The target is the sulfur carrier protein ThiS from Ruminococcus, a small protein that delivers sulfur during thiamine biosynthesis.

Target sequence: MQVNGVSIPLEKPQTLLEFLNEKGYNLHRIAVERNEKIEAKEDYATIILQDSDVIEIVSFMGGGAC

The binder is a nanobody, and it starts as: QVQLVESGGGLVQPGGSLRLSCAASGFTLSNYIMTWVRQAPGKGPEWIAVIFRRGAIYRTDSTKGRFTISRDNAKNTLYLQMTSLKPEDTALYYCAKLDYIDHRHDAMYRGPGTQVTVSS

The predicted pose of the binder on its target:
């Protein structure tokens, strides 16, 4: 699986939601593109990550990056 | 040297439309995630829209679909099409380039911005 251009192995089955929480993203302040599609926040819990997934995440911060 | 120069701002009446341009030099737009941000006087920056490297578009709910980000790769230029403008859209608008550091976007390079004023 690639995230923001970095290869990250999937060591266990997990949802997009579980991955984002595990990495500490603020789910109210992000946008996620998975495989060239913008994923809606309500879909995060149902999307099962695959080794072939290409994901880009941007975090919206007021005046700075996290 | 990376450079971003915004243009197309100005005074517009409520309900009007503007198209902002962001001319980029020193890098290829389509190799980076590009975004539009606005900042109203006395407020923090507000993220408006993102275009991902492969062309997928994210728009924030605050503009309710009135603003559309696009790009012209042949001209290396980013656009923001604004419609149904409201006084609350009054702000400095700037574009930004996001760089990858490891697996996150730790750096943002932005232009000086173009002022948009919506008033009757």
């Amino acid at each position: 699986m690639q995230v923001n251009g970095v290869s990250i192995p999937l060591e266990k089955p997990q949802t997009l939601l579980e991955f984002l929480n595990e990495k500490g993203y603020n789910l109210h302040r992000i946008a996620v593109e998975r495989n060239e599609k913008i994923e809606a926040k309500e879909d995060y819990a149902t999307i099962i990550l695959q080794d072939s997934d290409v994901i880009e995440i941007v975090s919206f911060m007021g005046g700075g990056a996290c | 040297q990376v450079q971003l120069v915004e243009s197309g701002g100005g005074l517009v009446q409520p309900g009007g439309s503007l198209r902002l341009s962001c001319a980029a030099s020193g890098f290829t737009l389509s190799n980076y995630i590009m975004t539009w941000v606005r900042q109203a006087p006395g407020k923090g920056p507000e993220w408006i829209a993102v275009i991902f490297r492969r062309g997928a578009i994210y728009r924030t709910d605050s503009t309710k679909g009135r603003f559309t980000i696009s790009r012209d790769n042949a001209k290396n230029t980013l656009y923001l099409q604004m419609t149904s403008l409201k006084p609350e859209d009054t702000a400095l608008y700037y574009c930004a380039k996001l760089d990858y550091i490891d697996h996150r976007h730790d750096a943002m390079y932005r232009g000086p911005g173009t002022q948009v004023t919506v008033s009757s």

The site centres on a target strand carrying E56 and V58, flanked by A31, E33, E36 and I38, with N4, V6 and F60 also within reach. The nanobody meets it with all three CDR loops and part of its framework. Numbering runs sequentially along each chain and follows no antibody scheme.

All structures and outcomes here are computed, and none is confirmed by experiment. Each variant is made from the template, the best design so far, and compared with it.

## Variant 1: V50->G

V50->G removes a CDR2 side chain that rests against target F60. Think of it as a predicted downgrade to binding, so valine stays. No reliable bound arrangement emerges, but glycine plausibly leaves a hydrophobic gap and loosens the backbone.

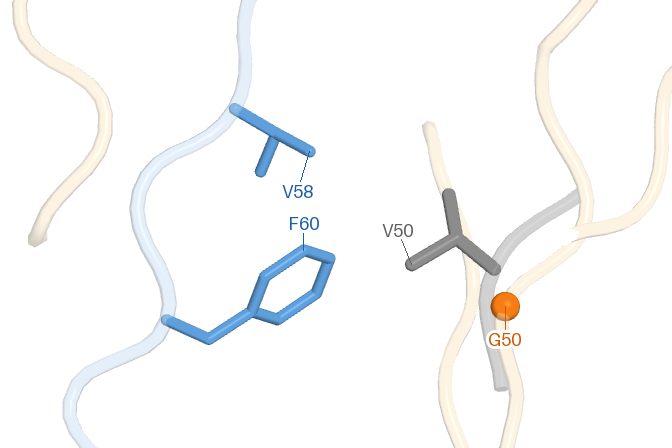
V50->G near target V58 and F60, with the old side chain gray, the new one orange and target residues blue. In every panel, a dashed line is a polar contact in that particular model; some don't hold up in repeat predictions, and the text doesn't count them.

## Variant 2: H103->V

In CDR3, H103 touches target V6 and makes a backbone hydrogen bond with target N4. Given H103->V, the variant is expected to roughly equal the template in binding, and it is not adopted. Valine keeps both contacts, reaches target I8 and adds a backbone bond with target Y25. Backbone bonds need no particular side chain, which may explain the tolerance.

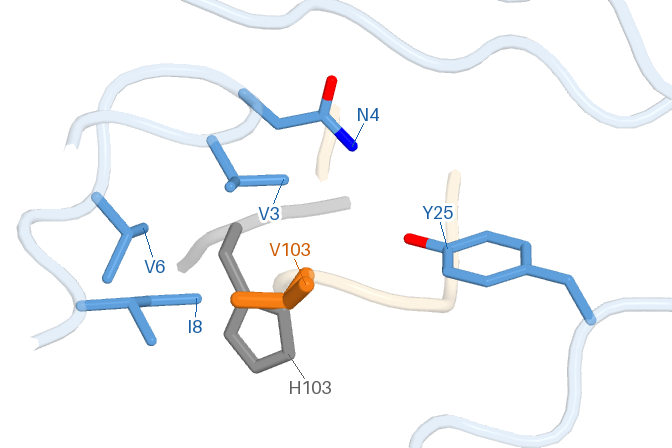
H103->V beside target V3, N4, V6, I8 and Y25.

## Variant 3: D106->Q

D106->Q replaces a CDR3 aspartate that has no lasting contact with the target. Set against the template, this variant is predicted to be a much stronger binder, and it becomes the new template.

The nanobody shifts, and Q106 lies against target S59, hydrogen bonding to its backbone. Binder W47 and Y100 gain bonds to the target backbone at M61 and I57, respectively. A longer, neutral amide can donate a hydrogen bond where aspartate cannot, which probably helps seat the binder along this strand.

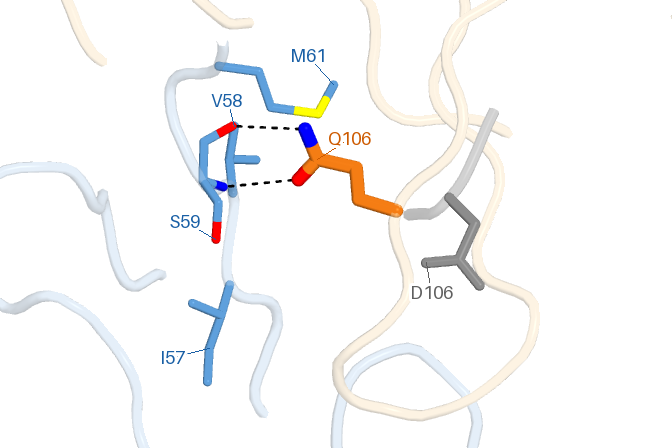
D106->Q beside target I57, V58, S59 and M61.

## Variant 4: F52->D

F52->D changes a CDR2 ring that lies across target E33, I38, E56 and V58. Think of it as a large downgrade to predicted binding, leaving the template as it is. The variant cannot be placed with confidence. Aspartate likely gives up broad nonpolar contact while bringing negative charge close to the target's glutamates.

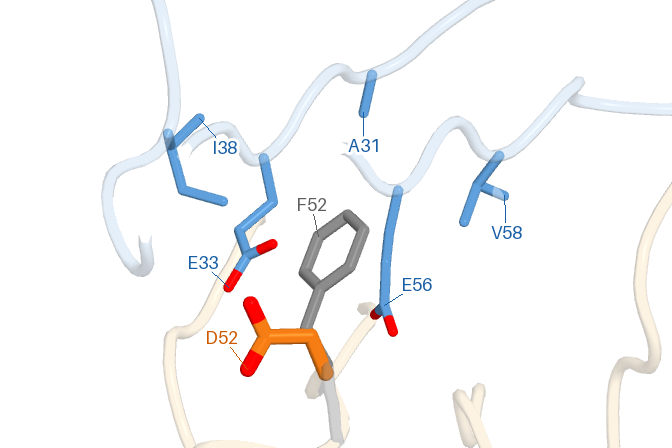
F52->D laid onto the earlier design's pose, with target A31, E33, I38, E56 and V58.

## Variant 5: L98->M

L98 in CDR3 leans on target V58. Given L98->M, the variant is expected to fall short of the template in binding, so leucine stays. Methionine finds no stable contact, and binder W47 loses its bond to target M61. Branched leucine may fill this spot better than a more flexible chain of similar size.

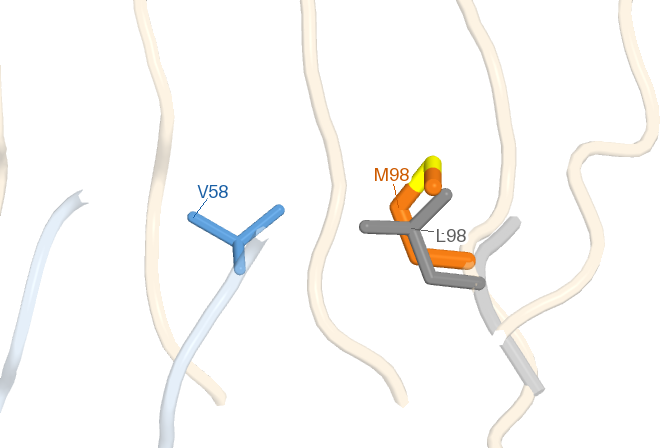
L98->M next to target V58.

## Variant 6: I33->N and V50->M

I33 in CDR1 touches target E56 and V58, and binder V50 now also touches that valine. The variant with I33->N and V50->M, set against the template, is a much weaker binder in the prediction and is dropped.

Both new residues still reach target V58, but N33 loses target E56, and binder W47 loses target V58 and M61. Added polarity at binder position 33 or crowding at 50 could be responsible; the pair does not separate them.

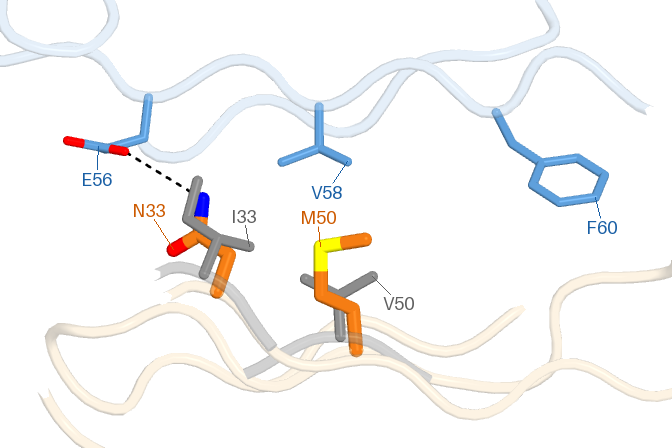
I33->N and V50->M with target E56, V58 and F60.

## Variant 7: Y100->S

Y100->S replaces a CDR3 tyrosine that rests on target N4 and hydrogen bonds to the backbone of target I57. Think of this as a modelled downgrade to binding, and tyrosine stays. Serine only grazes N4. Binder Q106 picks up the I57 bond but no longer nestles against target S59, suggesting that the ring helps support the loop.

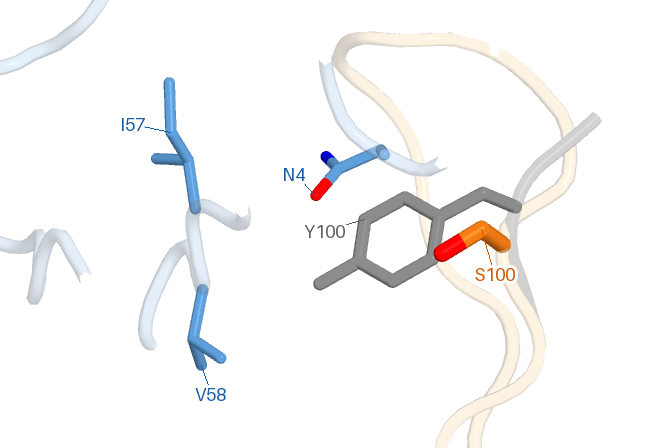
Y100->S beside target N4, I57 and V58.

## Variant 8: F52->L

Binder F52 spans target E33, I38, E56 and V58. Given F52->L, binding is expected to fall far short of the template's, and the mutation is discarded. Leucine holds on to target E33 and V58 but misses I38 and E56. Hydrophobic character alone seems insufficient without the breadth of the ring.

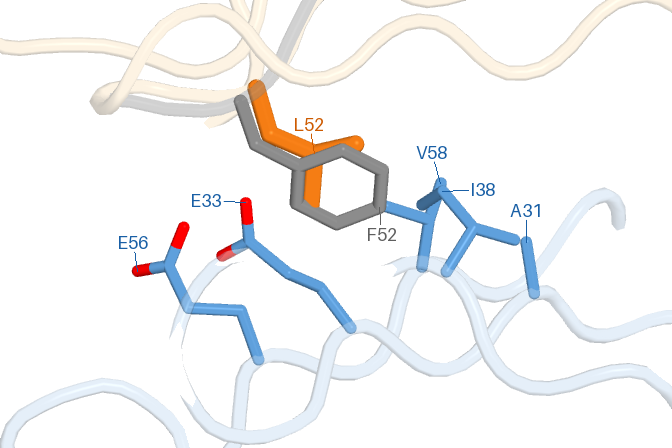
F52->L among target A31, E33, I38, E56 and V58.

## Variant 9: F52->A and Q106->L

F52->A trims the binder ring covering target E33, I38, E56 and V58, while Q106->L replaces the amide bonded to target S59. Set against the template, this is predicted to be a far weaker binder and is not kept. No dependable pose is found. Alanine cannot span the patch and leucine's side chain cannot hydrogen bond, but the cost of each is unresolved.

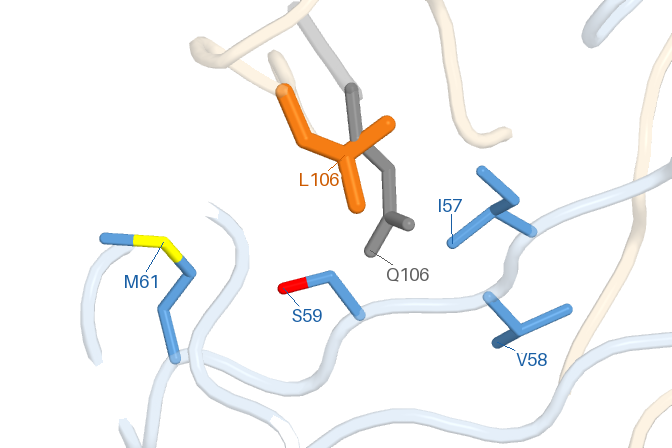
Q106->L with target I57, V58, S59 and M61.

## Variant 10: F52->L and Y100->Q

F52->L again alters the binder ring over the target's I38 and V58 patch, now with Y100->Q at the residue contacting target N4 and I57. Think of the pair as a large predicted downgrade to binding; the template stands. The complex is too uncertain to read for contacts. F52->L is already costly alone, so little can be concluded about glutamine.

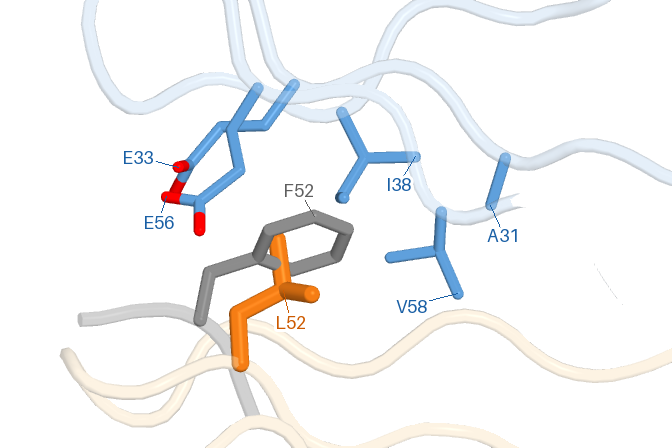
F52->L with target A31, E33, I38, E56 and V58.

## Variant 11: F52->I

F52->I puts a branched side chain where the binder ring meets target E33, I38, E56 and V58. Given this mutation, the variant is expected to bind far less well than the template, so phenylalanine remains. No convincing placement emerges. Like leucine, isoleucine probably lacks the flat reach to cover the patch.

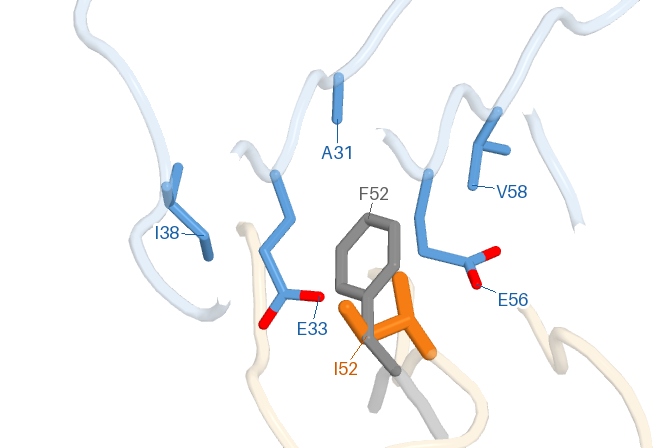
F52->I near target A31, E33, I38, E56 and V58.

## Variant 12: Y100->F and H103->Y

Y100->F and H103->Y both alter CDR3. Binder Y100 touches target N4 and bonds to the I57 backbone, while binder H103 now touches target V3 and I8 and makes backbone bonds with N4 and Y25. Set against the template, the variant is predicted to be a stronger binder, and both mutations are carried forward.

F100 gives up the I57 bond but stays on N4. Y103 keeps histidine's contacts and adds target V6 and K23. Wider coverage by tyrosine is a plausible explanation, though neither mutation is tested alone.

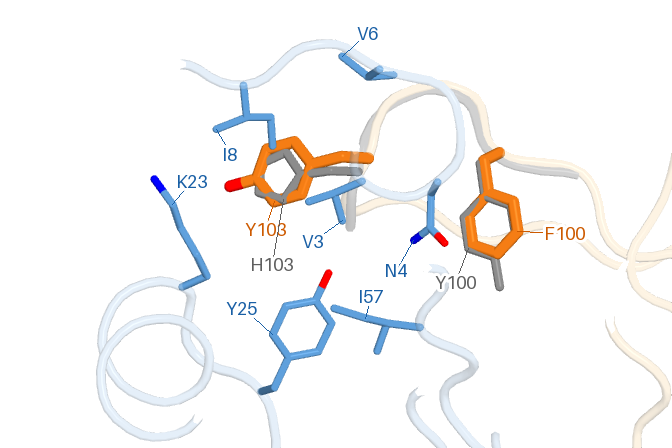
Y100->F and H103->Y with target V3, N4, V6, I8, K23, Y25 and I57.

## Variant 13: F100->L

F100->L replaces the binder ring resting on target N4. Think of it as a large downgrade to computed binding, so F100 stays. Leucine touches target N4 and E56, yet binder V50, R53 and T60 lose their close fit with target V58, E56 and F60, respectively. The ring may help hold the wider interface in register.

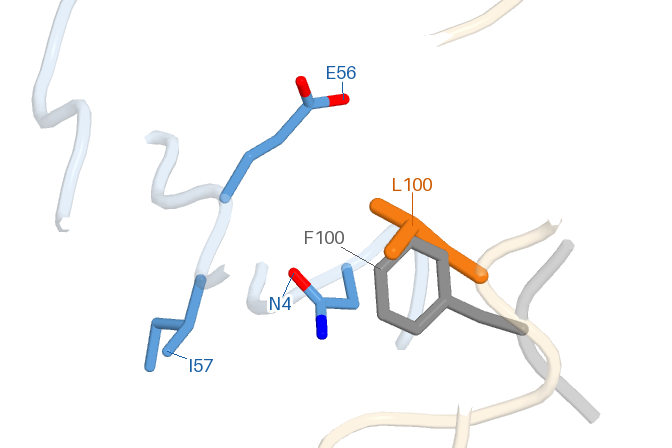
F100->L beside target N4, E56 and I57.

## Variant 14: Y58->H

Y58 in CDR2 lies against target A31, I38 and F60. Given Y58->H, the variant is expected to surpass the template in binding, and it takes over as template.

Histidine lets go of I38, keeps A31 and F60, and hydrogen bonds to the backbone of target C66. Binder V50 regains target F60, and binder R53 adds a backbone bond with target E56. The smaller polar ring may better accommodate the target's C-terminal tail.

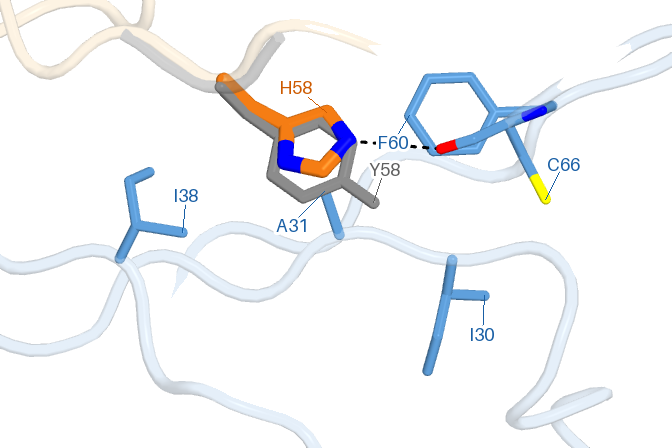
Y58->H among target I30, A31, I38, F60 and C66.

## Variant 15: F52->V

F52->V shortens the binder residue that still covers target E33, I38, E56 and V58. Set against the template, this variant is modelled as a much weaker binder and is left behind. Its position on the target is uncertain, but the result fits the idea that smaller aliphatic groups cannot replace this ring.

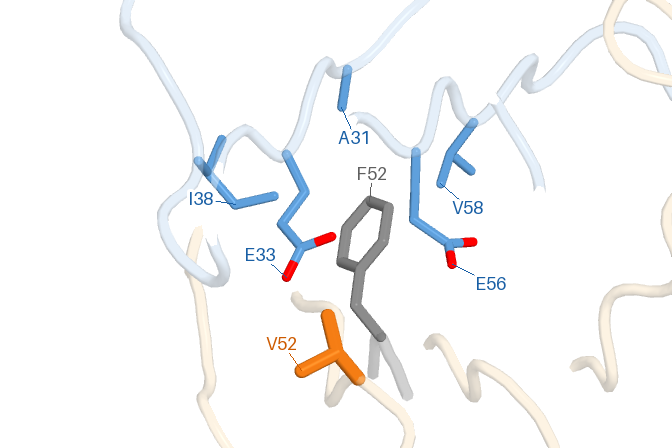
F52->V near target A31, E33, I38, E56 and V58.

## Variant 16: R54->Y and L98->Y

R54->Y replaces a CDR2 arginine that touches target V54 and forms a salt bridge with target E36. L98->Y enlarges the CDR3 residue on target V58. Think of the pair as a large predicted downgrade to binding; neither is kept.

Y54 touches E36 but loses the salt bridge and V54. Y98 keeps V58 and bonds to the target S59 backbone, while binder W47 loses target V58 and M61. Lost charge pairing, added bulk or both could account for the drop.

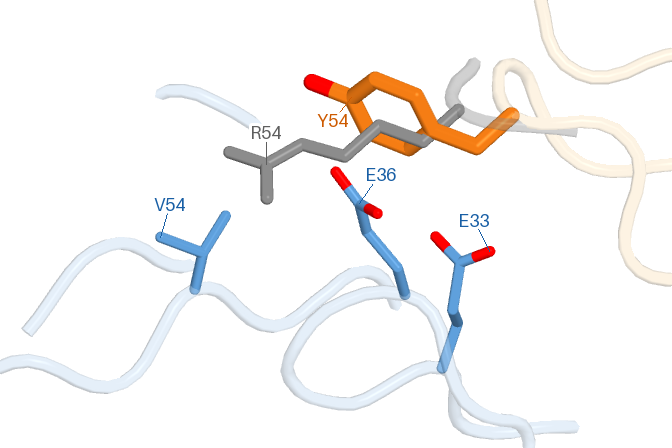
R54->Y beside target E33, E36 and V54.

## Variant 17: R104->Y

R104 in CDR3 rests on target Y25 and hydrogen bonds to the target backbone at K23 and G24. Given R104->Y, the variant is expected to bind about as well as the template, which stays unchanged. Tyrosine keeps the G24 and Y25 contacts, suggesting that neither the positive charge nor the K23 bond is essential.

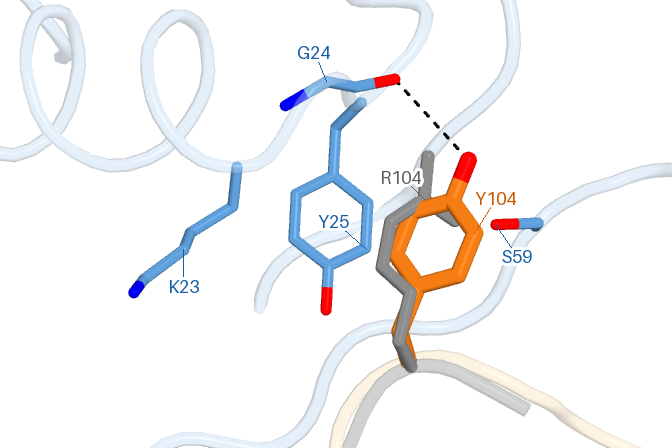
R104->Y with target K23, G24, Y25 and S59.

## Variant 18: F100->H and Y103->P

F100->H changes the binder ring on target N4. Y103->P changes the one that covers target V3, V6, I8 and K23, at a position making backbone bonds with N4 and Y25. Set against the template, this variant is predicted to be a far weaker binder and is rejected.

The nanobody shifts, H100 has no persistent contact, and P103 touches only target Y25. Proline lacks a backbone NH and may distort the loop, although histidine's polarity could also contribute.

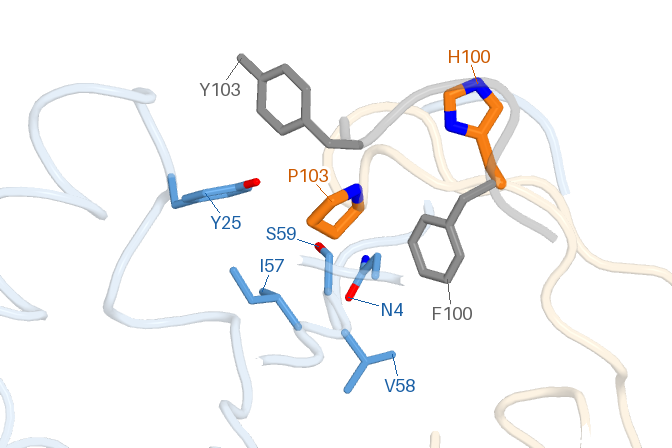
Y103->P and F100->H, with the old binder laid onto the new pose, near target N4, Y25, I57, V58 and S59.

## The resulting design

The best design carries Y58->H, Y100->F, H103->Y and D106->Q. It is predicted to bind far better than the starting nanobody, and its interface is modelled with confidence.

Final sequence: QVQLVESGGGLVQPGGSLRLSCAASGFTLSNYIMTWVRQAPGKGPEWIAVIFRRGAIHRTDSTKGRFTISRDNAKNTLYLQMTSLKPEDTALYYCAKLDFIDYRHQAMYRGPGTQVTVSS

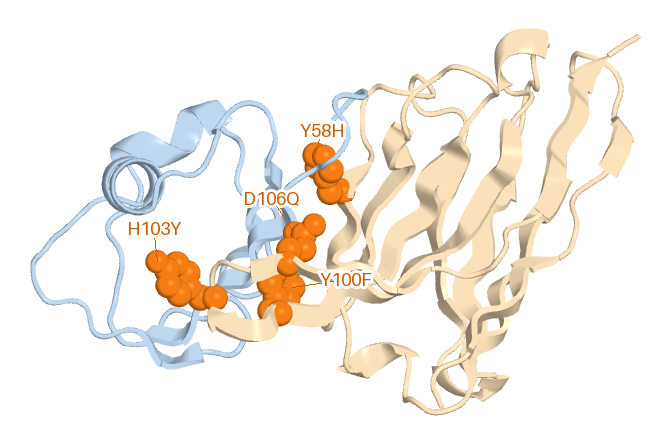
The whole final complex, with the target pale blue, the binder pale orange and side chains that differ from the start as orange spheres.

The predictions favor a binder that surrounds target V58 with well-fitted nonpolar side chains. The clearest preference is for the flat ring of binder F52, supported by I33, W47, V50 and L98. Beside this core, binder R53 and R54 pair with target E56 and E36, and are sensible to retain although neither is tested alone.

Around the core, the predictions favor side chains that bond to the target's backbone: glutamine at binder position 106 for target S59, and histidine at binder position 58 for target C66. In CDR3 they favor phenylalanine or tyrosine at 100 against target N4, with the best result when F100 accompanies Y103 over target V3, V6 and I8. Binder position 104 accepts either arginine or tyrosine.

The binder changes to avoid are aliphatic or acidic residues at 52, glycine at 50, methionine at 98, and serine or leucine at 100. Proline at 103 and loss of the charge at 54 also look risky, though that evidence comes only from paired mutations.